User: How can a small helical protein grip a surface that mixes nonpolar side chains, polar groups and an exposed strand edge? The target is 2-amino-4-hydroxy-6-hydroxymethyldihydropteridine pyrophosphokinase from Anaerobiospirillum.

Target: MQVIIALGANLGQPQETLRAAASDIAALNGISVLAASSLYCTTPVGYAAQDDFINAVMAVASSLEPLELLKQLTALEQKYKRVRTIKNGPRTLDLDVITCGDILSADPVLTLPHPRAQERAFVLVPLAEIAPDLIFPDTKRSVQSLVAGLSAEDIAGVRLLNAKLLAPADVAPTLS

Starting 80-residue minibinder: SEEDKQAAGTAMIALMAAIAAAQAGEADEEDVRDFIRRNKPDFEKAAKVFRPMDPDDPDPAYIYKKYYKKFMKYVEKVLQ

Expert: It must cover the nonpolar patches while supplying hydrogen bonds to polar groups that lose their water. All structures and binding effects here are predictions, with no binder made or assayed.

The binder's first helix lies along the site. Its Gln6 and Thr10 hydrogen-bond to the target strand spanning Val158 to Leu160, while its Ile13, Ala17 and Ala21 rest against neighbouring helices.

User: What does I13W do in that first helix?

Expert: Computed binding goes down. Binder Ile13 nestles against target Tyr40, Ala128 and Leu160, whereas the tryptophan candidate has no reliable placement. The indole is probably too bulky, and the start remains the incumbent.

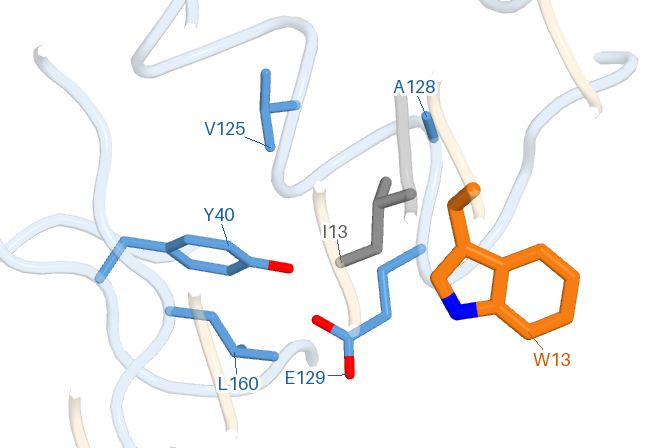
I13W overlaid on the earlier pose, with the old side chain gray, the new one orange, and target residues including Tyr40, Ala128 and Leu160 blue. In every panel, a dashed line is a polar contact in that particular model; some don't hold up in repeat predictions, and the text doesn't count them.

User: And E2F/A17L/E26R/F35M together?

Expert: That candidate is inferior by the score. In the incumbent, Glu2 has no steady partner, Ala17 meets target Gln144 and Val147, Glu26 hydrogen-bonds to target Ser142 and Gln144, and Phe35 covers target Ala148 and Ile155. The new pose is uncertain, and no single swap can be blamed.

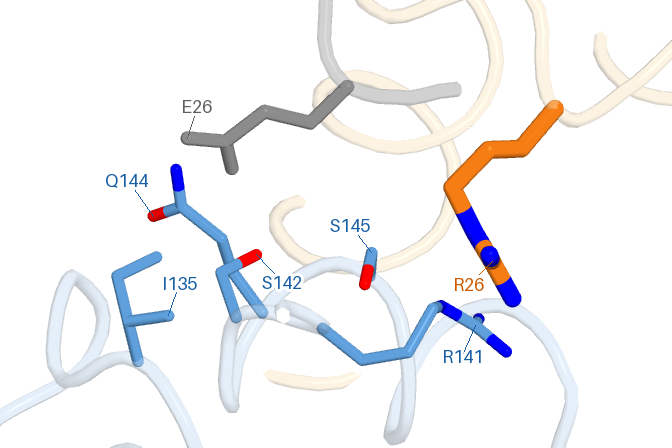
E26R overlaid on the earlier pose, near target Arg141, Ser142 and Gln144.

User: How about A7R, in the first helix?

Expert: Computed binding goes up sharply, making this the incumbent. Binder Ala7 has no lasting contact, but arginine hydrogen-bonds to the backbone of target Ala156 and lies against target Arg159. Those gains apparently outweigh bringing two positive charges together.

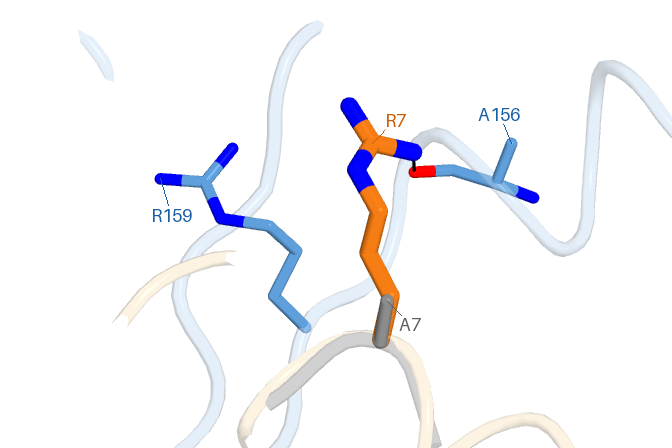
A7R with target Ala156 and Arg159.

User: What about A27I, in the loop after that helix?

Expert: It is superior by the score and carries forward. Binder Ala27 has no steady partner, while isoleucine grazes target Ser145 and Ala148. Extra nonpolar coverage may help, though such light contact is a thin explanation.

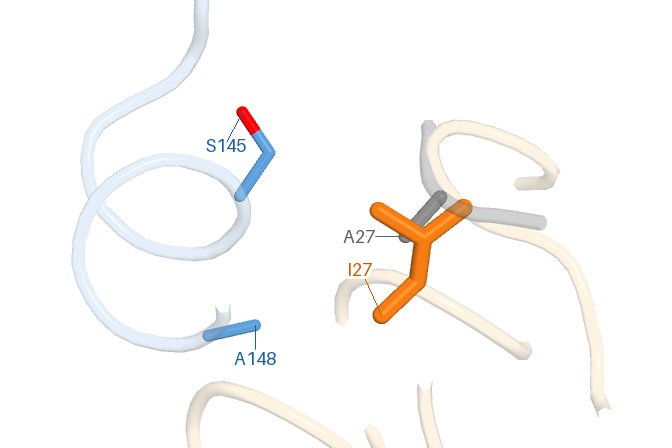
A27I with target Ser145 and Ala148.

User: What happens with G9N/T10F/I27F/Y64M?

Expert: Computed binding drops steeply, and no dependable pose emerges. The incumbent's Gly9 and Ile27 only brush the target, and its Tyr64 rests on target Leu160. Its Thr10 hydrogen-bonds to the backbone of target Val158 and Leu160. Trading that small hydroxyl-bearing residue for a ring is a plausible cause, but the swap is not isolated.

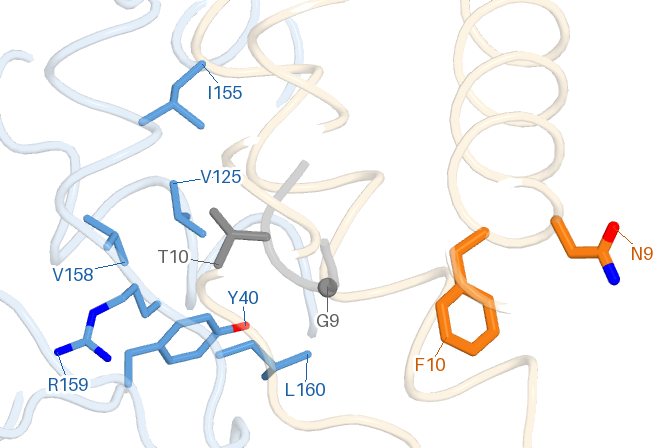
T10F/G9N overlaid on the earlier pose, near target Ile155, Val158 and Leu160.

User: And going back with R7A?

Expert: The reversal is inferior by the score. Alanine gives up the arginine's packing against target Arg159, and binder Glu3 loses its contact there too. This supports a role for the long side chain, so Arg7 stays.

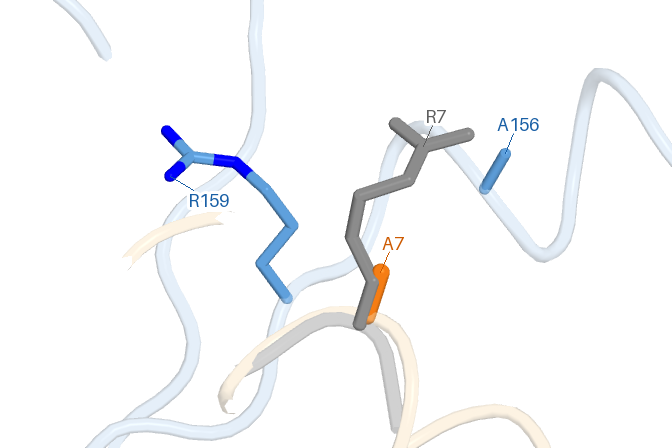
R7A with target Ala156 and Arg159.

User: What does R38E do in the second helix?

Expert: It sends computed binding far down. Binder Arg38 donates hydrogen bonds to the backbone of target Ala148 and Leu150, whereas glutamate merely skims target Ala152. Binder Phe35 also parts from target Ala148. A carboxylate cannot donate to backbone carbonyls, which likely explains the loss.

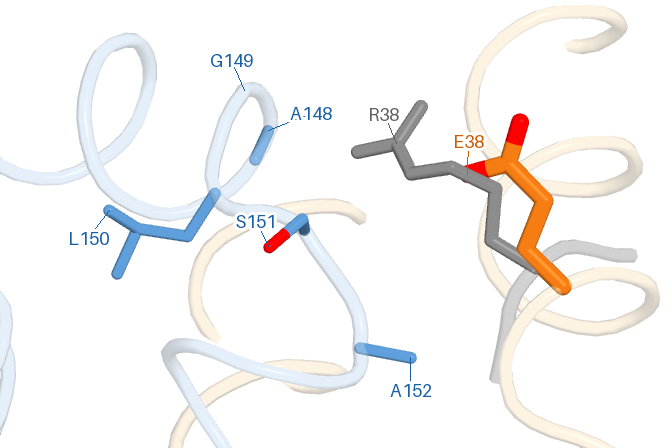
R38E with target Ala148, Leu150 and Ala152.

User: How does A18T fare in the first helix?

Expert: Computed binding is essentially unchanged, and the incumbent stands. Binder Ala18 brushes target Gln144 and Ala148. Threonine sits more firmly on the latter, but binder Ala21 loses target Ser145, so the effects may cancel.

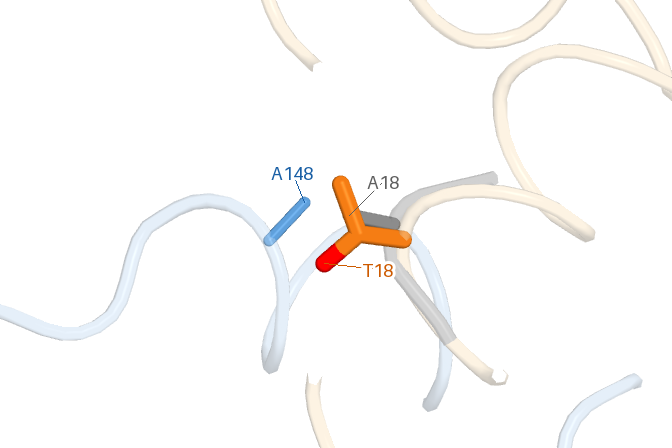
A18T with target Ala148.

User: And A21T, a turn further along?

Expert: By the score, it is far inferior. Binder Ala21 fits against target Gln144 and Ser145, and the threonine candidate cannot be placed with confidence. There seems to be room for a methyl group but not a branched side chain.

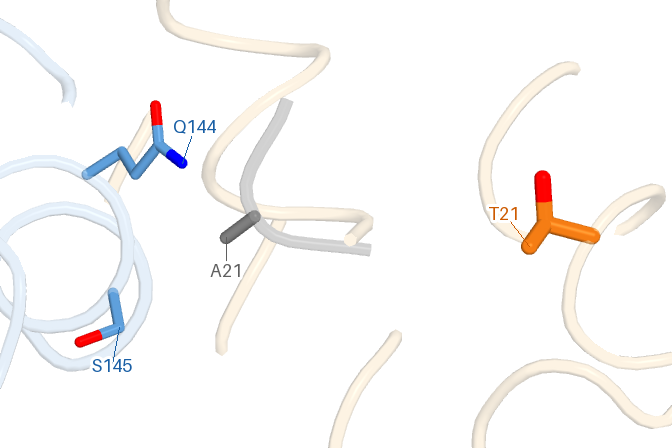
A21T overlaid on the earlier pose, near target Gln144 and Ser145.

User: What about P52E, in the second helix?

Expert: Computed binding goes up, and the swap is kept. Neither residue has a steady target contact. Elsewhere, binder Arg7 sits near the like charge of target Arg159, and binder Ile13 loses target Leu160, neither of which explains the gain. Replacing proline might benefit the binder's own helix.

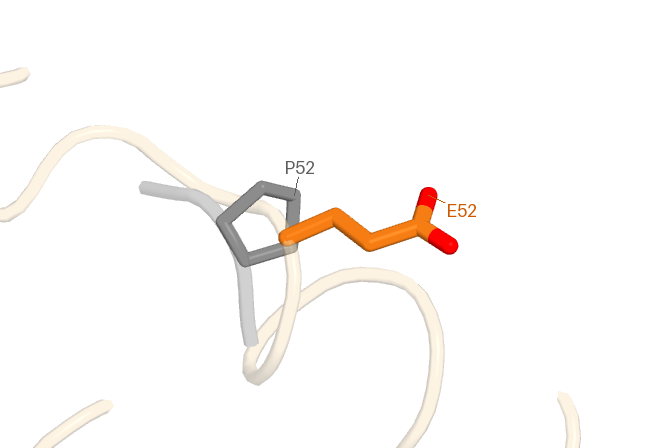
P52E, with no target residue near enough to draw.

User: What comes of R33Y/D42L/F43M/P58Y?

Expert: This candidate is superior by the score and becomes the incumbent. In a binder loop, Tyr58 packs against target Asn162, which proline only grazes. In the second helix, Leu42 brushes target Ile155 where aspartate brushes Ala152 and Ala156, and positions 33 and 43 have no steady contact before or after.

Binder Ile13 and Pro60 gain packing with target Leu160, as does binder Ala18 with target Ala148. Binder Thr10 and Ala14 lose theirs with target Ile155, as does binder Glu26 with target Gln144. The credit belongs to the swaps as a group.

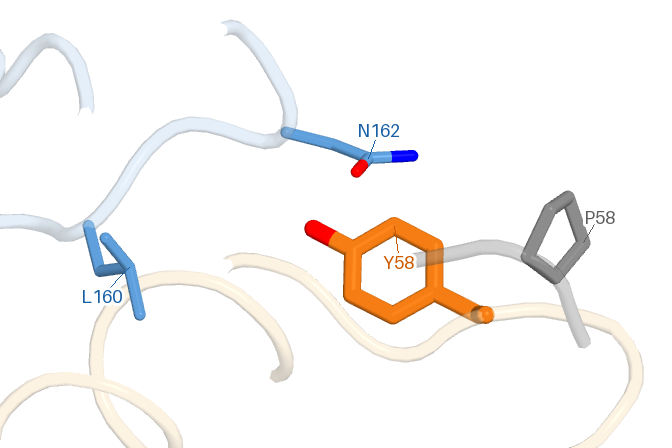
P58Y with target Leu160 and Asn162.

User: What does A17L do alone?

Expert: Computed binding goes down heavily. Binder Ala17 tucks against target Gln144 and Val147, and leucine leaves no trustworthy pose. The larger side chain probably props the first helix away from the surface.

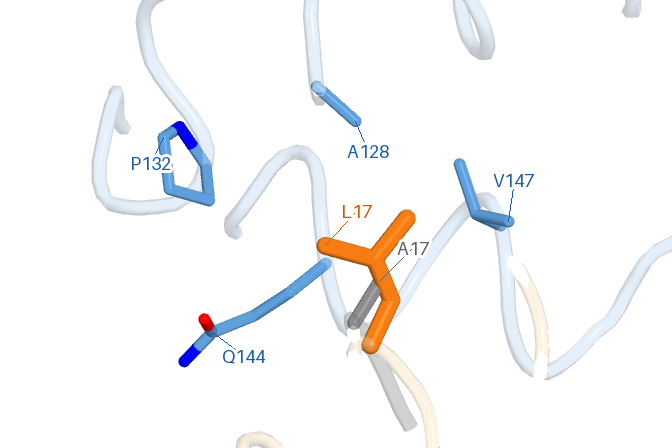
A17L with target Ala128, Pro132, Gln144 and Val147.

User: And I27E, in the loop?

Expert: It is inferior by the score. Glutamate replaces a light touch on target Ala148 with a hydrogen bond to target Ser145. Binder Ala14 and Ala20 pick up target Ile155 and Gln144 respectively, while binder Ala61 loses target Glu129. The new bond may not repay the cost of stripping water from a carboxylate.

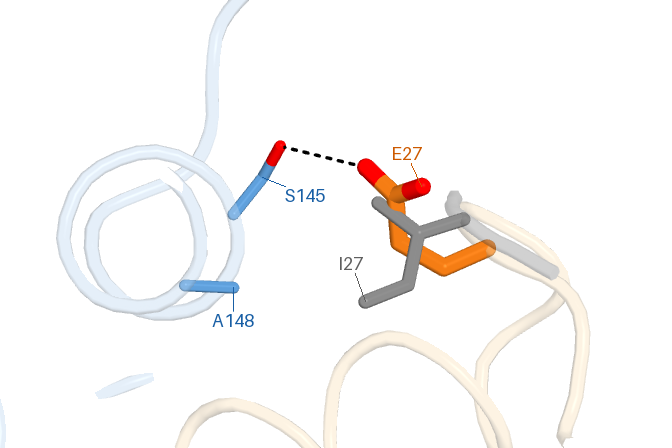
I27E with target Ser145 and Ala148.

User: What about E26G next door?

Expert: Computed binding goes down. Glycine forfeits the glutamate's hydrogen bonds to target Ser142 and Gln144. Binder Arg38 also loses its bond to target Leu150, and binder Ala61 its contact with target Glu129. The glutamate appears to anchor this loop.

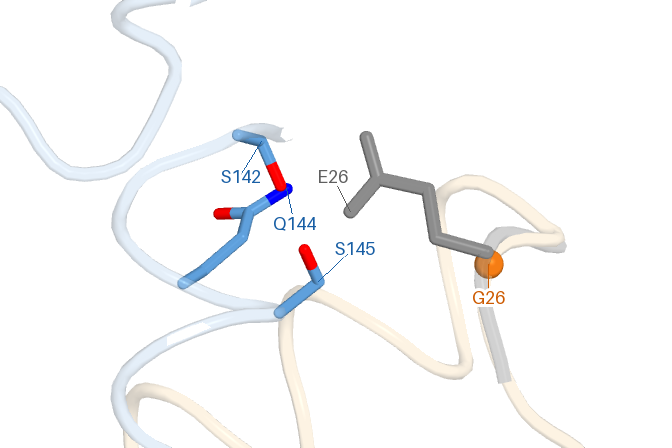
E26G with target Ser142, Gln144 and Ser145.

User: How does N39Y fare in the second helix?

Expert: The score rates it inferior. Binder Asn39 rests on target Ala152. Tyrosine keeps that contact, adds packing with target Ser151 and Ile155, and hydrogen-bonds to the backbone of target Leu150 and Ser151. However, binder Phe35 loses target Ile155, so the ring may displace a more useful contact.

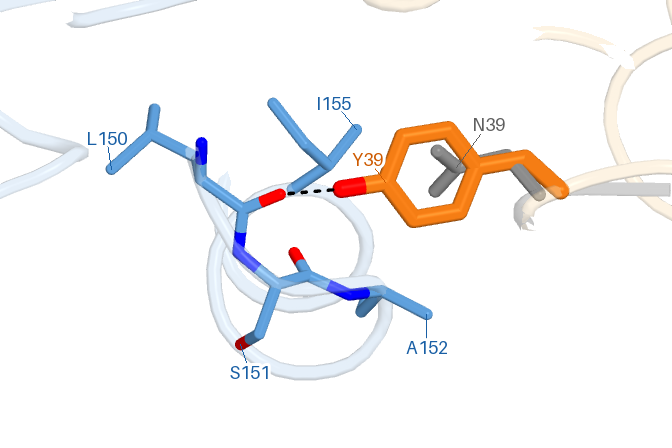
N39Y with target Leu150, Ser151, Ala152 and Ile155.

User: And G9F, in the first helix?

Expert: Computed binding holds about level, so the swap is not kept. Phenylalanine settles on target Leu160, which glycine hardly reaches. Meanwhile binder Ile13 loses target Tyr40 and Leu160, and binder Ala61 loses target Glu129, suggesting an even trade.

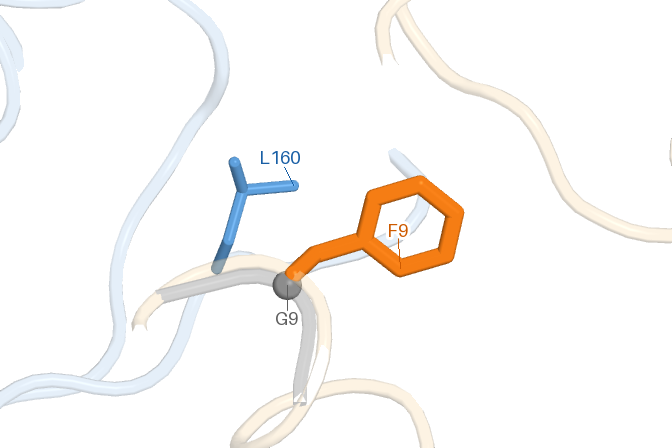
G9F with target Leu160.

User: What does A20Y do on the same helix?

Expert: It roughly ties with the incumbent, which stays. Binder Ala20 skims target Gln144, while tyrosine lies against both Gln144 and Pro132. Binder Ala14 gains target Ile155, and binder Ala61 loses target Glu129. The ring seems to fit without net benefit.

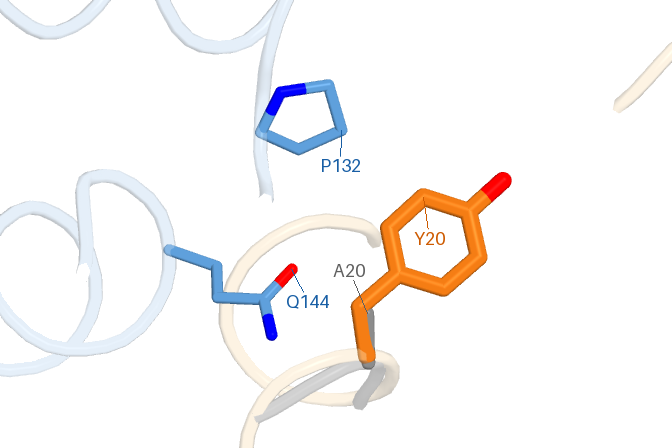
A20Y with target Pro132 and Gln144.

User: Which design ranks best overall, and what does this target want?

Expert: The best carries A7R/A27I/R33Y/D42L/F43M/P52E/P58Y. It is far superior to the start by the score, with a confidently predicted interface.

Its sequence: SEEDKQRAGTAMIALMAAIAAAQAGEIDEEDVYDFIRRNKPLMEKAAKVFREMDPDDYDPAYIYKKYYKKFMKYVEKVLQ

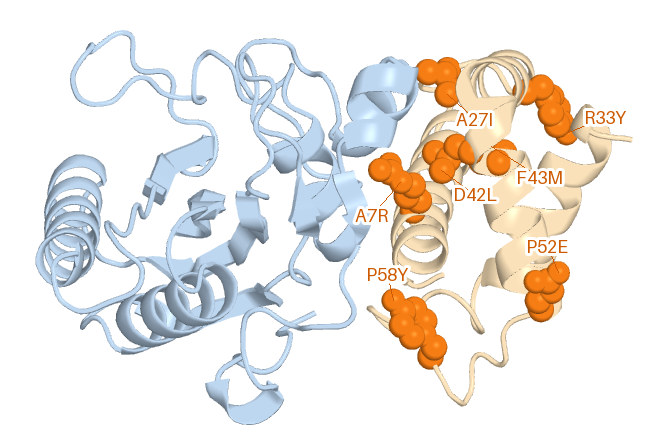
The whole final complex, with the target pale blue, the binder pale orange, and side chains that differ from the start as orange spheres.

The predictions favor a close-fitting first helix surrounded by hydrogen bonds. Binder Gln6 and Thr10 hold the target's strand edge, while Arg7 and Arg38 provide long donors that reach its backbone. Binder Glu26 supplies an acceptor for target Ser142 and Gln144.

For packing, they favor isoleucine over tryptophan at binder position 13, alanine at 17 and 21, and isoleucine over alanine or glutamate at 27. Binder Phe35 covers target Ala148 and Ile155. Binder Glu52 is favored without a steady contact, and Tyr58 is supported only as part of its group.

The predictions argue against added bulk at binder positions 13, 17 and 21, charge reversal at 38, and cutting back the side chains at 7 or 26. The larger residues tried singly at 9, 18 and 20 bring no clear gain, and tyrosine at 39 lowers computed binding, so a new contact needs weighing against those it displaces.